Engineer: This site on bacterial 3-deoxy-8-phosphooctulonate synthase poses a mixed chemical problem: strand backbone that needs hydrogen-bond partners, hydrophobic side chains that need shelter from water, and charged groups close by. I have an 88-residue minibinder to set against it.

The target sequence is: MLDVIQIPAFLCRQTDLLVAAARTGKPVTVKKGQFLAAWDMGNVVDKLRQAGNDRIILAERGASFGYNNLICDLRSLGLMRNLGCPVMLDVTHSLQLPGGQGTSSGGMREFIAPLARAGVAFGVDALFMEVHDRPAEALSDAANSFDLAELPALLEQLKRIHAVVQHG

The starting binder is: HHHNIVVTVRVEIDGDIVTLTILIRPGRGRTHVVWATYRRGDGIRIPVLVRNDDDELVVVIVRAEDDPDDPDAVIVTVRIEVLERDHR

Predicted starting complex, target first:
Amino acid sequence: MLDVIQIPAFLCRQTDLLVAAARTGKPVTVKKGQFLAAWDMGNVVDKLRQAGNDRIILAERGASFGYNNLICDLRSLGLMRNLGCPVMLDVTHSLQLPGGQGTSSGGMREFIAPLARAGVAFGVDALFMEVHDRPAEALSDAANSFDLAELPALLEQLKRIHAVVQHG
Amino acid sequence: HHHNIVVTVRVEIDGDIVTLTILIRPGRGRTHVVWATYRRGDGIRIPVLVRNDDDELVVVIVRAEDDPDDPDAVIVTVRIEVLERDHR
């Protein structure tokens, strides 16, 4: 039986939770809080390792920049990877507008592919994205998902980008 | 709650680089995609936590490692576990 402990972004600095998760001996995924700098995750990783767990994945899912806005600071990917953990970039949630006001505009969905390409070009270990088979017909949060029909073309681009940067 | 979670893993090997494309369908219409690369010999373990249509937490762990008996192959193991229902 294999269980995974995910620590959500808003709890990522809660020492008691981190220690409890580490002591399970299970893999732990920690999403970076939107108000933390990437190097602050060093303290999170240290707490997990001090408690005996080094099976850690760090996830970037956007940082606060201005009011009601998240941006993806690509430097965070490198800074967190230098902590000795695999790094995942969430290209769907990193571009969210705060406040729970979903948008049906194609603008947010329009940026998923470019952000995924930028993440691979930077050198992330993994990408996460939410995909929907008919997002253009959705009237809810699913409208901000990537279109499943476009996924094969994107993945081919990601493969090519990855190959280019491997030689550098 | 006999809702099945479908996990599809596609593996591409190009020299020393292994690329995984993991599709997780925890419910209707939604697909979570994880795209990951690793260098052969290192292996990879990717835990993904998702919610299904019954609002249950589900853990999908994809592990890939070299096949010791076939240098051109990778062994992929997928484990799926439904955790406690969220009582909120």
């Amino acid at each position: 039986m294999l269980d995974v402990i995910q620590i959500p972004a808003f709890l990522c600095r809660q020492t008691d939770l981190l220690v409890a998760a580490a002591r399970t001996g299970k893999p732990v995924t920690v999403k970076k809080g939107q108000f933390l700098a990437a190097w602050d995750m060093g303290n999170v990783v240290d707490k997990l390792r001090q408690a005996g767990n080094d099976r850690i994945i760090l996830a970037e899912r956007g940082a606060s920049f201005g009011y009601n806005n998240l941006i993806c600071d690509l430097r965070s990917l490198g800074l967190m990877r230098n902590l000795g953990c695999p790094v995942m970039l969430d290209v769907t949630h990193s571009l969210q507008l705060p406040g729970g006001q979903g948008t049906s505009s194609g603008g947010m969905r329009e940026f998923i592919a470019p952000l995924a390409r930028a993440g691979v070009a930077f050198g992330v270990d993994a990408l996460f994205m939410e995909v929907h088979d008919r997002p253009a017909e959705a009237l809810s949060d699913a409208a901000n998902s990537f279109d499943l029909a476009e996924l094969p073309a994107l993945l081919e681009q990601l493969k090519r980008i990855h190959a280019v940067v491997q030689h550098g | 709650h006999h809702h099945n979670i479908v996990v599809t893993v596609r593996v591409e090997i190009d020299g020393d680089i292994v690329t995984l494309t993991i599709l997780i369908r925890p419910g209707r219409g939604r697909t979570h995609v994880v795209w990951a690369t690793y260098r052969r010999g290192d292996g990879i373990r990717i835990p993904v936590l998702v919610r299904n249509d019954d609002d249950e937490l589900v853990v999908v762990i994809v592990r890939a490692e070299d096949d010791p008996d076939d240098p051109d192959a990778v062994i992929v193991t997928v484990r799926i576990e439904v955790l406690e229902r969220d009582h909120r």

Analyst: The structures and outcomes here all come from computation, with nothing measured at the bench. In the starting model, binder strand 3 pairs with the target backbone between D125 and V131. Strands 1 and 2 face a target helix, while strands 4 to 6 lie near the target's N-terminal region.

Engineer: What happens with T37D and R79K? Binder T37, on strand 3, pairs with the backbone of target D125 and rests against H162. Binder R79, on strand 6, only grazes target M1.

Analyst: That variant ranks far worse than the start, and no reliable bound arrangement emerges. An aspartate near target D125 may be repelled, though the two replacements are not separated.

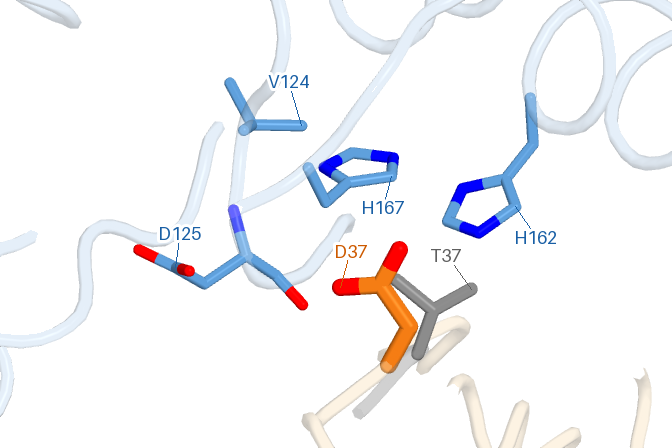
Binder T37D with target V124, D125, H162 and H167, showing the old side chain in gray, the new one in orange and target residues in blue. Only one of the repeated predictions is pictured each time, with dashes for its possible hydrogen bonds; only those that persist from model to model count as bonds in the text.

Engineer: And R30V? Binder R30, on strand 3, makes only glancing contact with target V131 and H132.

Analyst: It scores about level with the start. Valine brushes the same residues, which suggests that the arginine contributes little.

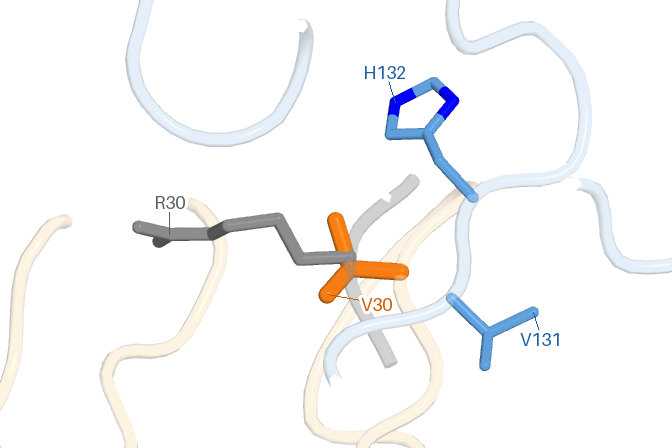
Binder R30V beside target V131 and H132.

Engineer: Suppose that arginine becomes tyrosine, R30Y, together with I17T. Binder I17, on strand 2, lightly touches target H162 and Q166.

Analyst: The ranking hardly moves. Binder Y30 lies against target H132 and A142 and hydrogen bonds to the A142 backbone. Binder T17 meets target H162 and hydrogen bonds to Q166, and the backbone of binder R28 bonds to target H132. These additions bring no evident predicted benefit.

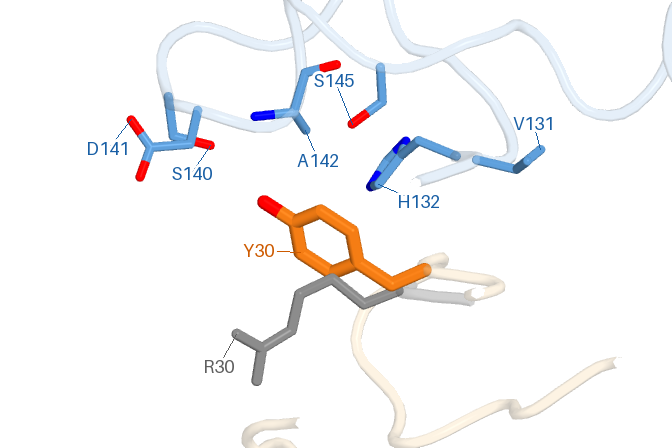
Binder R30Y among target V131, H132, S140, D141, A142 and S145.

Engineer: What about I17T alone, beside the same target H162 and Q166?

Analyst: It also ranks alongside the start, which remains the best design so far. Here threonine merely skims both residues, so its hydrogen bond in the previous variant looks marginal.

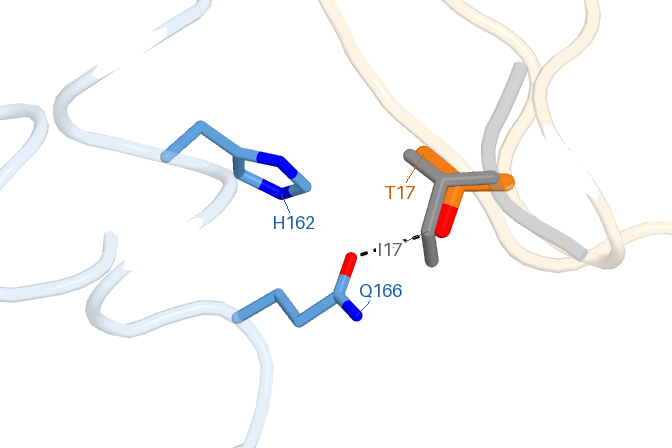
Binder I17T near target H162 and Q166.

Engineer: How do E12F and V33N fare? Binder E12, on strand 1, forms a salt bridge with target K159. Binder V33, on strand 3, pairs with the backbone of target M129 and nestles against V131 and L151.

Analyst: They score far below the start, without a dependable pose. Losing the salt bridge could hurt, as could placing a polar amide among hydrophobic side chains.

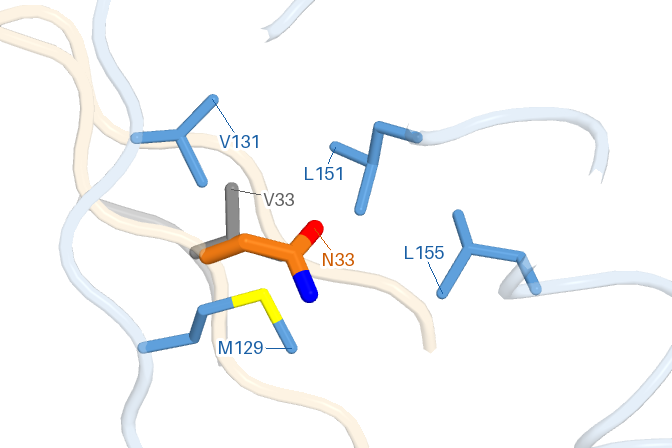
Binder V33N with target M129, V131, L151 and L155.

Engineer: Take V33Y at that same hydrophobic patch, plus I46M. Binder I46, on strand 4, just reaches target M88.

Analyst: This variant ranks far lower than the start, and its placement is uncertain. Burying tyrosine's hydroxyl may be costly, but I46M could share the blame.

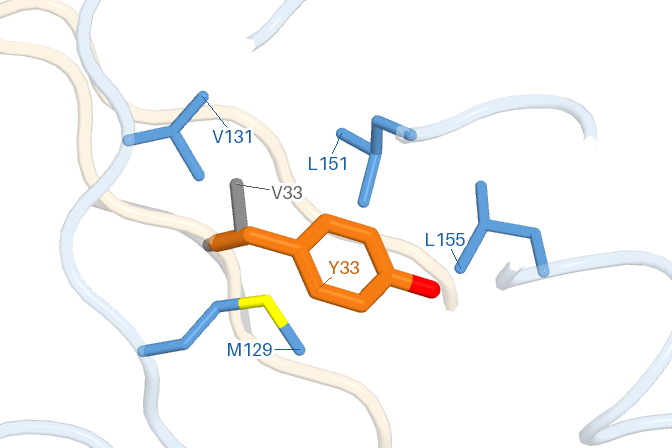
Binder V33Y facing target M129, V131, L151 and L155.

Engineer: And V33H with I61V? Binder I61, on strand 5, sits against target D3 and V4.

Analyst: Far below the start again, with no trustworthy complex. Asparagine, tyrosine and histidine all bring polar groups to a greasy patch. That is a plausible common cause, although each comes with another replacement.

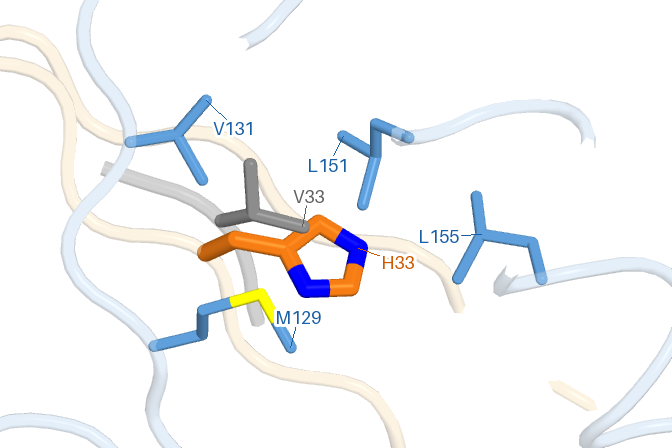
Binder V33H alongside target M129, V131, L151 and L155.

Engineer: What does T31R do? Binder T31, on strand 3, meets target V131 through both backbone hydrogen bonding and packing.

Analyst: It leaves the rank essentially unchanged. Arginine preserves those contacts, reaches target L148 and forms a salt bridge with target D133. The cost of desolvating and ordering a long, charged side chain may cancel the gain.

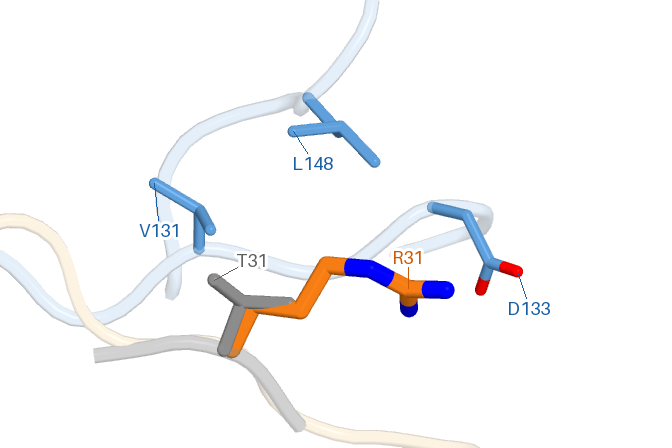
Binder T31R with target V131, D133 and L148.

Engineer: Consider T21W with W35Y. Binder T21, on strand 2, touches target L155. Binder W35, on strand 3, pairs with the backbone of target L127 and lies among V120, L127, L158 and H162.

Analyst: The pair ranks far worse than the start, and the binder cannot be placed with confidence. Tyrosine may fill the tryptophan's hydrophobic site poorly, or the new bulk at binder position 21 may crowd the target helix.

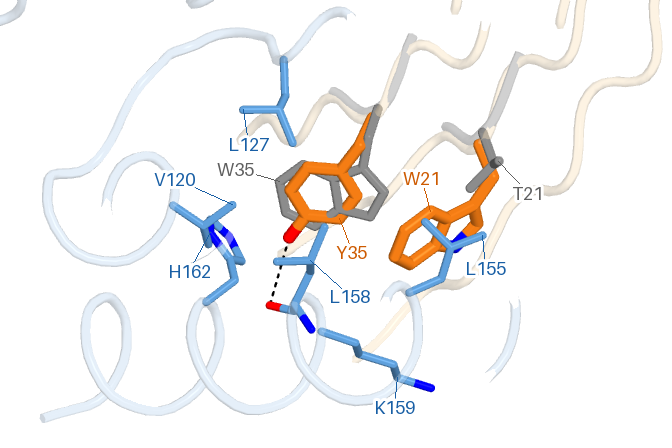
Binder W35Y and T21W among target V120, L127, L155, L158, K159 and H162.

Engineer: Next door on strand 3, binder A36 rests on target A126. What comes of A36E?

Analyst: It scores far below the start and yields no convincing pose. This replacement stands alone, so the loss belongs to it. A snug meeting of alanines probably cannot accommodate a longer, charged side chain, especially near target D125.

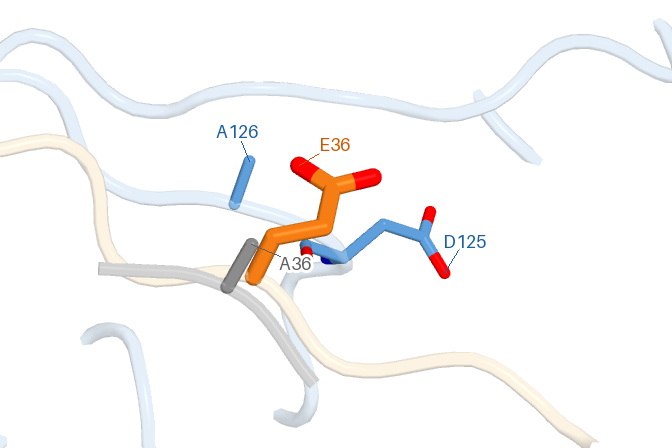
Binder A36E beside target D125 and A126.

Engineer: How about I17L and L49F? Binder I17 is at the fringe of target H162 and Q166, and binder L49, on strand 4, leans on target Q6.

Analyst: Their rank is much like the start's. Binder L17 settles against target H162, and binder F49 covers target V4 as well as Q6. Both positions seem to accept other hydrophobic shapes without rewarding them.

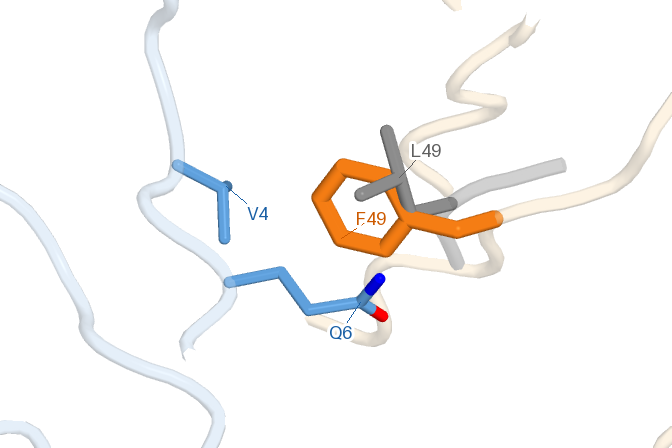
Binder L49F next to target V4 and Q6.

Engineer: What of G29L with P47V? Binder G29 is in a loop that skirts target V131, H132 and D133. Binder P47, on strand 4, contacts target V4 and I57.

Analyst: The variant ranks lower than the start, and its bound geometry is unresolved. Leucine might strain the loop, or valine might fit the proline's site poorly, but there are no reliable contacts to decide between them.

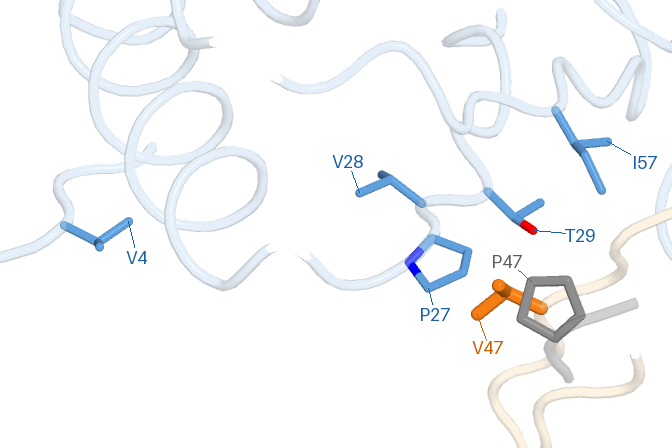
Binder P47V among target V4, P27, V28, T29 and I57.

Engineer: Back at the valine facing target V131 and L151, what about V33F, with R39N? Binder R39, also on strand 3, has no consistent target partner.

Analyst: This one scores on a par with the start. Binder F33 keeps the backbone pairing and presses against target M129, L151 and L155. Since a ring fits, polarity looks a likelier problem than size in the earlier variants at this position.

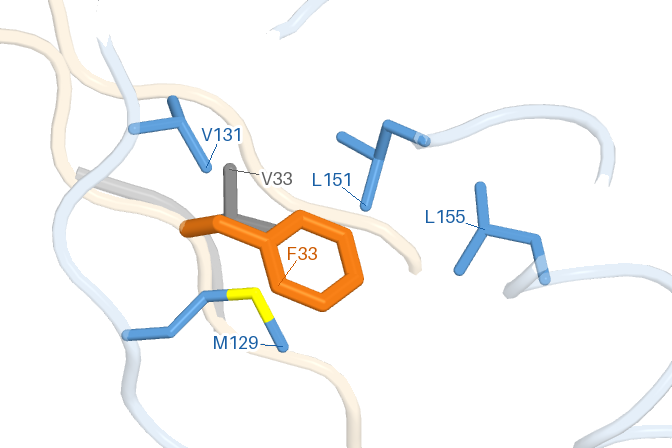
Binder V33F with target M129, V131, L151 and L155.

Engineer: Now pair G29Q, in the loop by target V131 to D133, with I61V, where isoleucine touches target D3 and V4.

Analyst: There is no real shift in rank. Binder Q29 stays peripheral, V61 retains contact with target V4, and binder E81 gains a hydrogen bond to the backbone of target M1. Glycine thus seems dispensable here, and the tolerance of I61V points toward V33H as the cause of their joint loss.

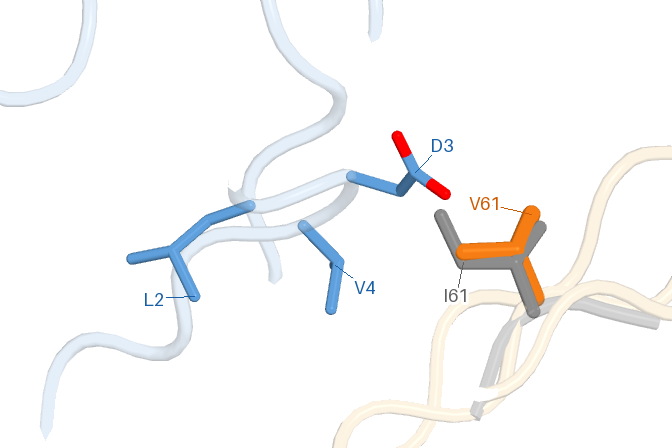
Binder I61V near target L2, D3 and V4.

Engineer: What about T31I and H32K on strand 3? Binder T31 pairs with target V131, while binder H32 lies against target F128 and E130.

Analyst: Together they rank higher than the start and become the best design so far. Binder I31 holds the pairing and packs against target L148 as well as V131. Binder K32 stays on target F128 and forms a salt bridge with E130. The backbone of binder R28 also bonds to target H132, while binder V33 loses target L151. Added hydrophobic burial and matched charges may both help, and neither can be credited alone.

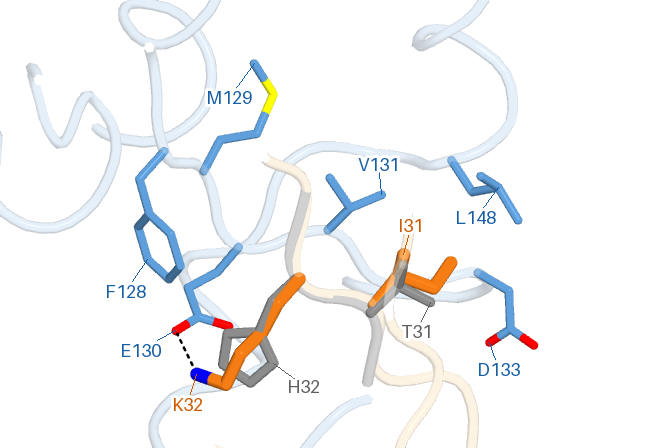
Binder T31I and H32K with target F128, M129, E130, V131, D133 and L148.

Engineer: With those carried forward, what do R25Q and V33L do? Binder R25, on strand 2, brushes target L148, and binder V33 now rests on target M129 and V131.

Analyst: They score about even with the best design so far and are not kept. Binder Q25 has no lasting target contact. Binder L33 keeps its pairing and packing with target M129 but loses V131, and binder E12 no longer packs against target K159. Position 33 again appears tolerant of nonpolar side chains.

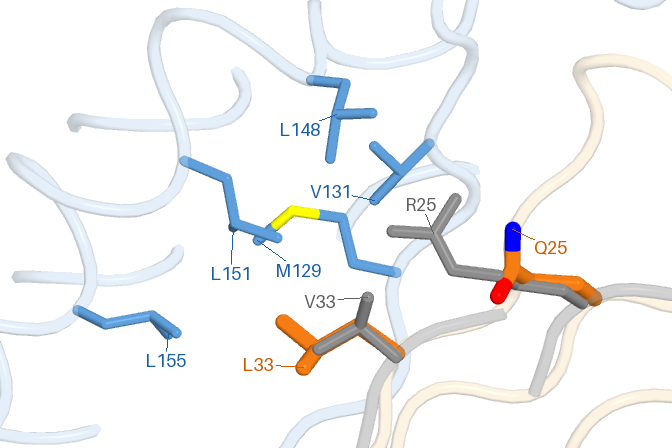
Binder V33L and R25Q near target M129, V131, L148, L151 and L155.

Engineer: And R63E? Binder R63, on strand 5, makes no persistent contact with the target.

Analyst: It scores above the best design so far and is carried forward. Binder E63 forms a salt bridge with target R55. Binder R45 now lies against that arginine too, and binder E81 bridges to target K26, while packing is lost between binder E12 and target K159, and between binder L83 and target L2. Reversing the charge probably suits a region where binder arginines face a positive target residue.

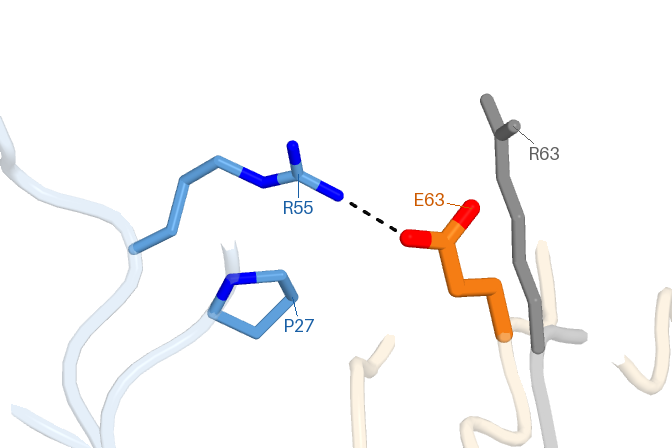
Binder R63E beside target P27 and R55.

Engineer: On that background, how do R45A and P47N fare? Both old residues are on strand 4 and touch target P27, and binder R45 also presses against the like-charged target R55.

Analyst: The variant ranks better than the best design so far, and both replacements stay. Binder A45 keeps the contact with target P27 without the charge clash. Binder N47 packs against target I5 and hydrogen bonds to the backbones of I5 and P27, as well as to target Q6 and T29; its own backbone also bonds to Q6. Elsewhere, binder I31 gains target H132, binder I61 gains target I5, and binder W35 trades packing on target L127 for K159. Relieved repulsion and a well-satisfied amide are both plausible reasons, but their shares are unknown.

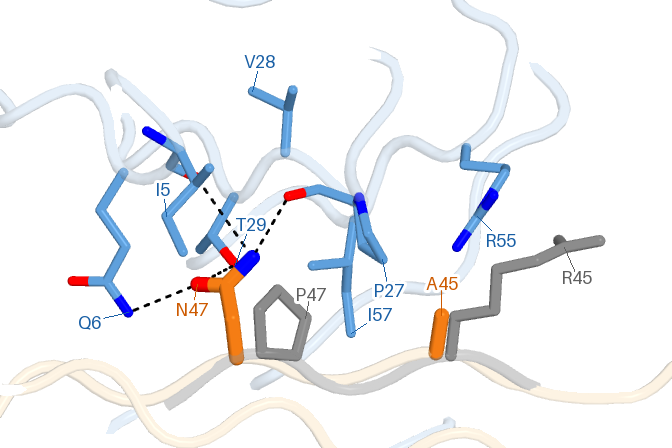
Binder P47N and R45A among target I5, Q6, P27, T29, R55 and I57.

Engineer: Which design comes out best overall?

Analyst: The one carrying T31I, H32K, R45A, P47N and R63E. It ranks far higher than the start, and its interface is confidently predicted.

Its sequence is: HHHNIVVTVRVEIDGDIVTLTILIRPGRGRIKVVWATYRRGDGIAINVLVRNDDDELVVVIVEAEDDPDDPDAVIVTVRIEVLERDHR

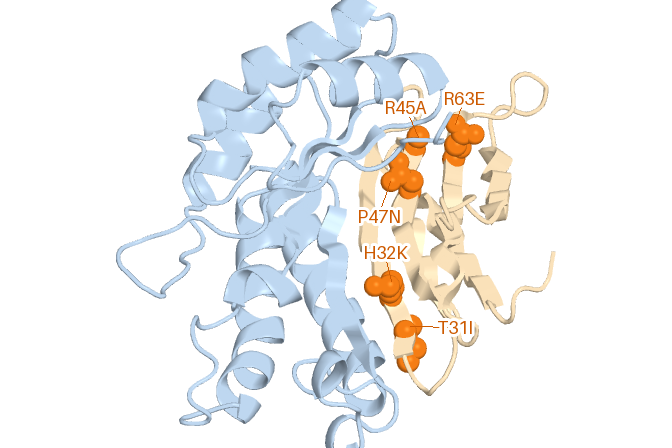
The whole final complex, with the target in pale blue, the binder in pale orange and side chains that differ from the start as orange spheres.

Engineer: So what does this target want from a binder?

Analyst: The predictions favor a strand whose backbone pairs with target V131, M129, L127 and D125, through binder positions 31, 33, 35 and 37 respectively. Along it, they favor isoleucine at 31 reaching target L148, together with lysine at 32 facing target E130. Binder position 33 accepts valine, leucine or phenylalanine. The best design also retains tryptophan at 35 against the target helices, a small alanine at 36 and a neutral threonine at 37.

On the flanks, the predictions favor matched polar chemistry: glutamate at binder 63 opposite target R55, and a small, uncharged residue at binder 45 combined with a hydrogen-bonding asparagine at 47. Binder E12 and E81 supply modelled salt bridges to target K159 and K26.

The clearest thing to avoid is glutamate at binder 36. Polar groups at 33, aspartate at 37 and the combination of T21W with W35Y also look very unfavorable, and G29L with P47V less severely so, though that evidence comes from paired replacements. Extra contacts at binder 17, 30 and 49 bring no clear gain in predicted binding.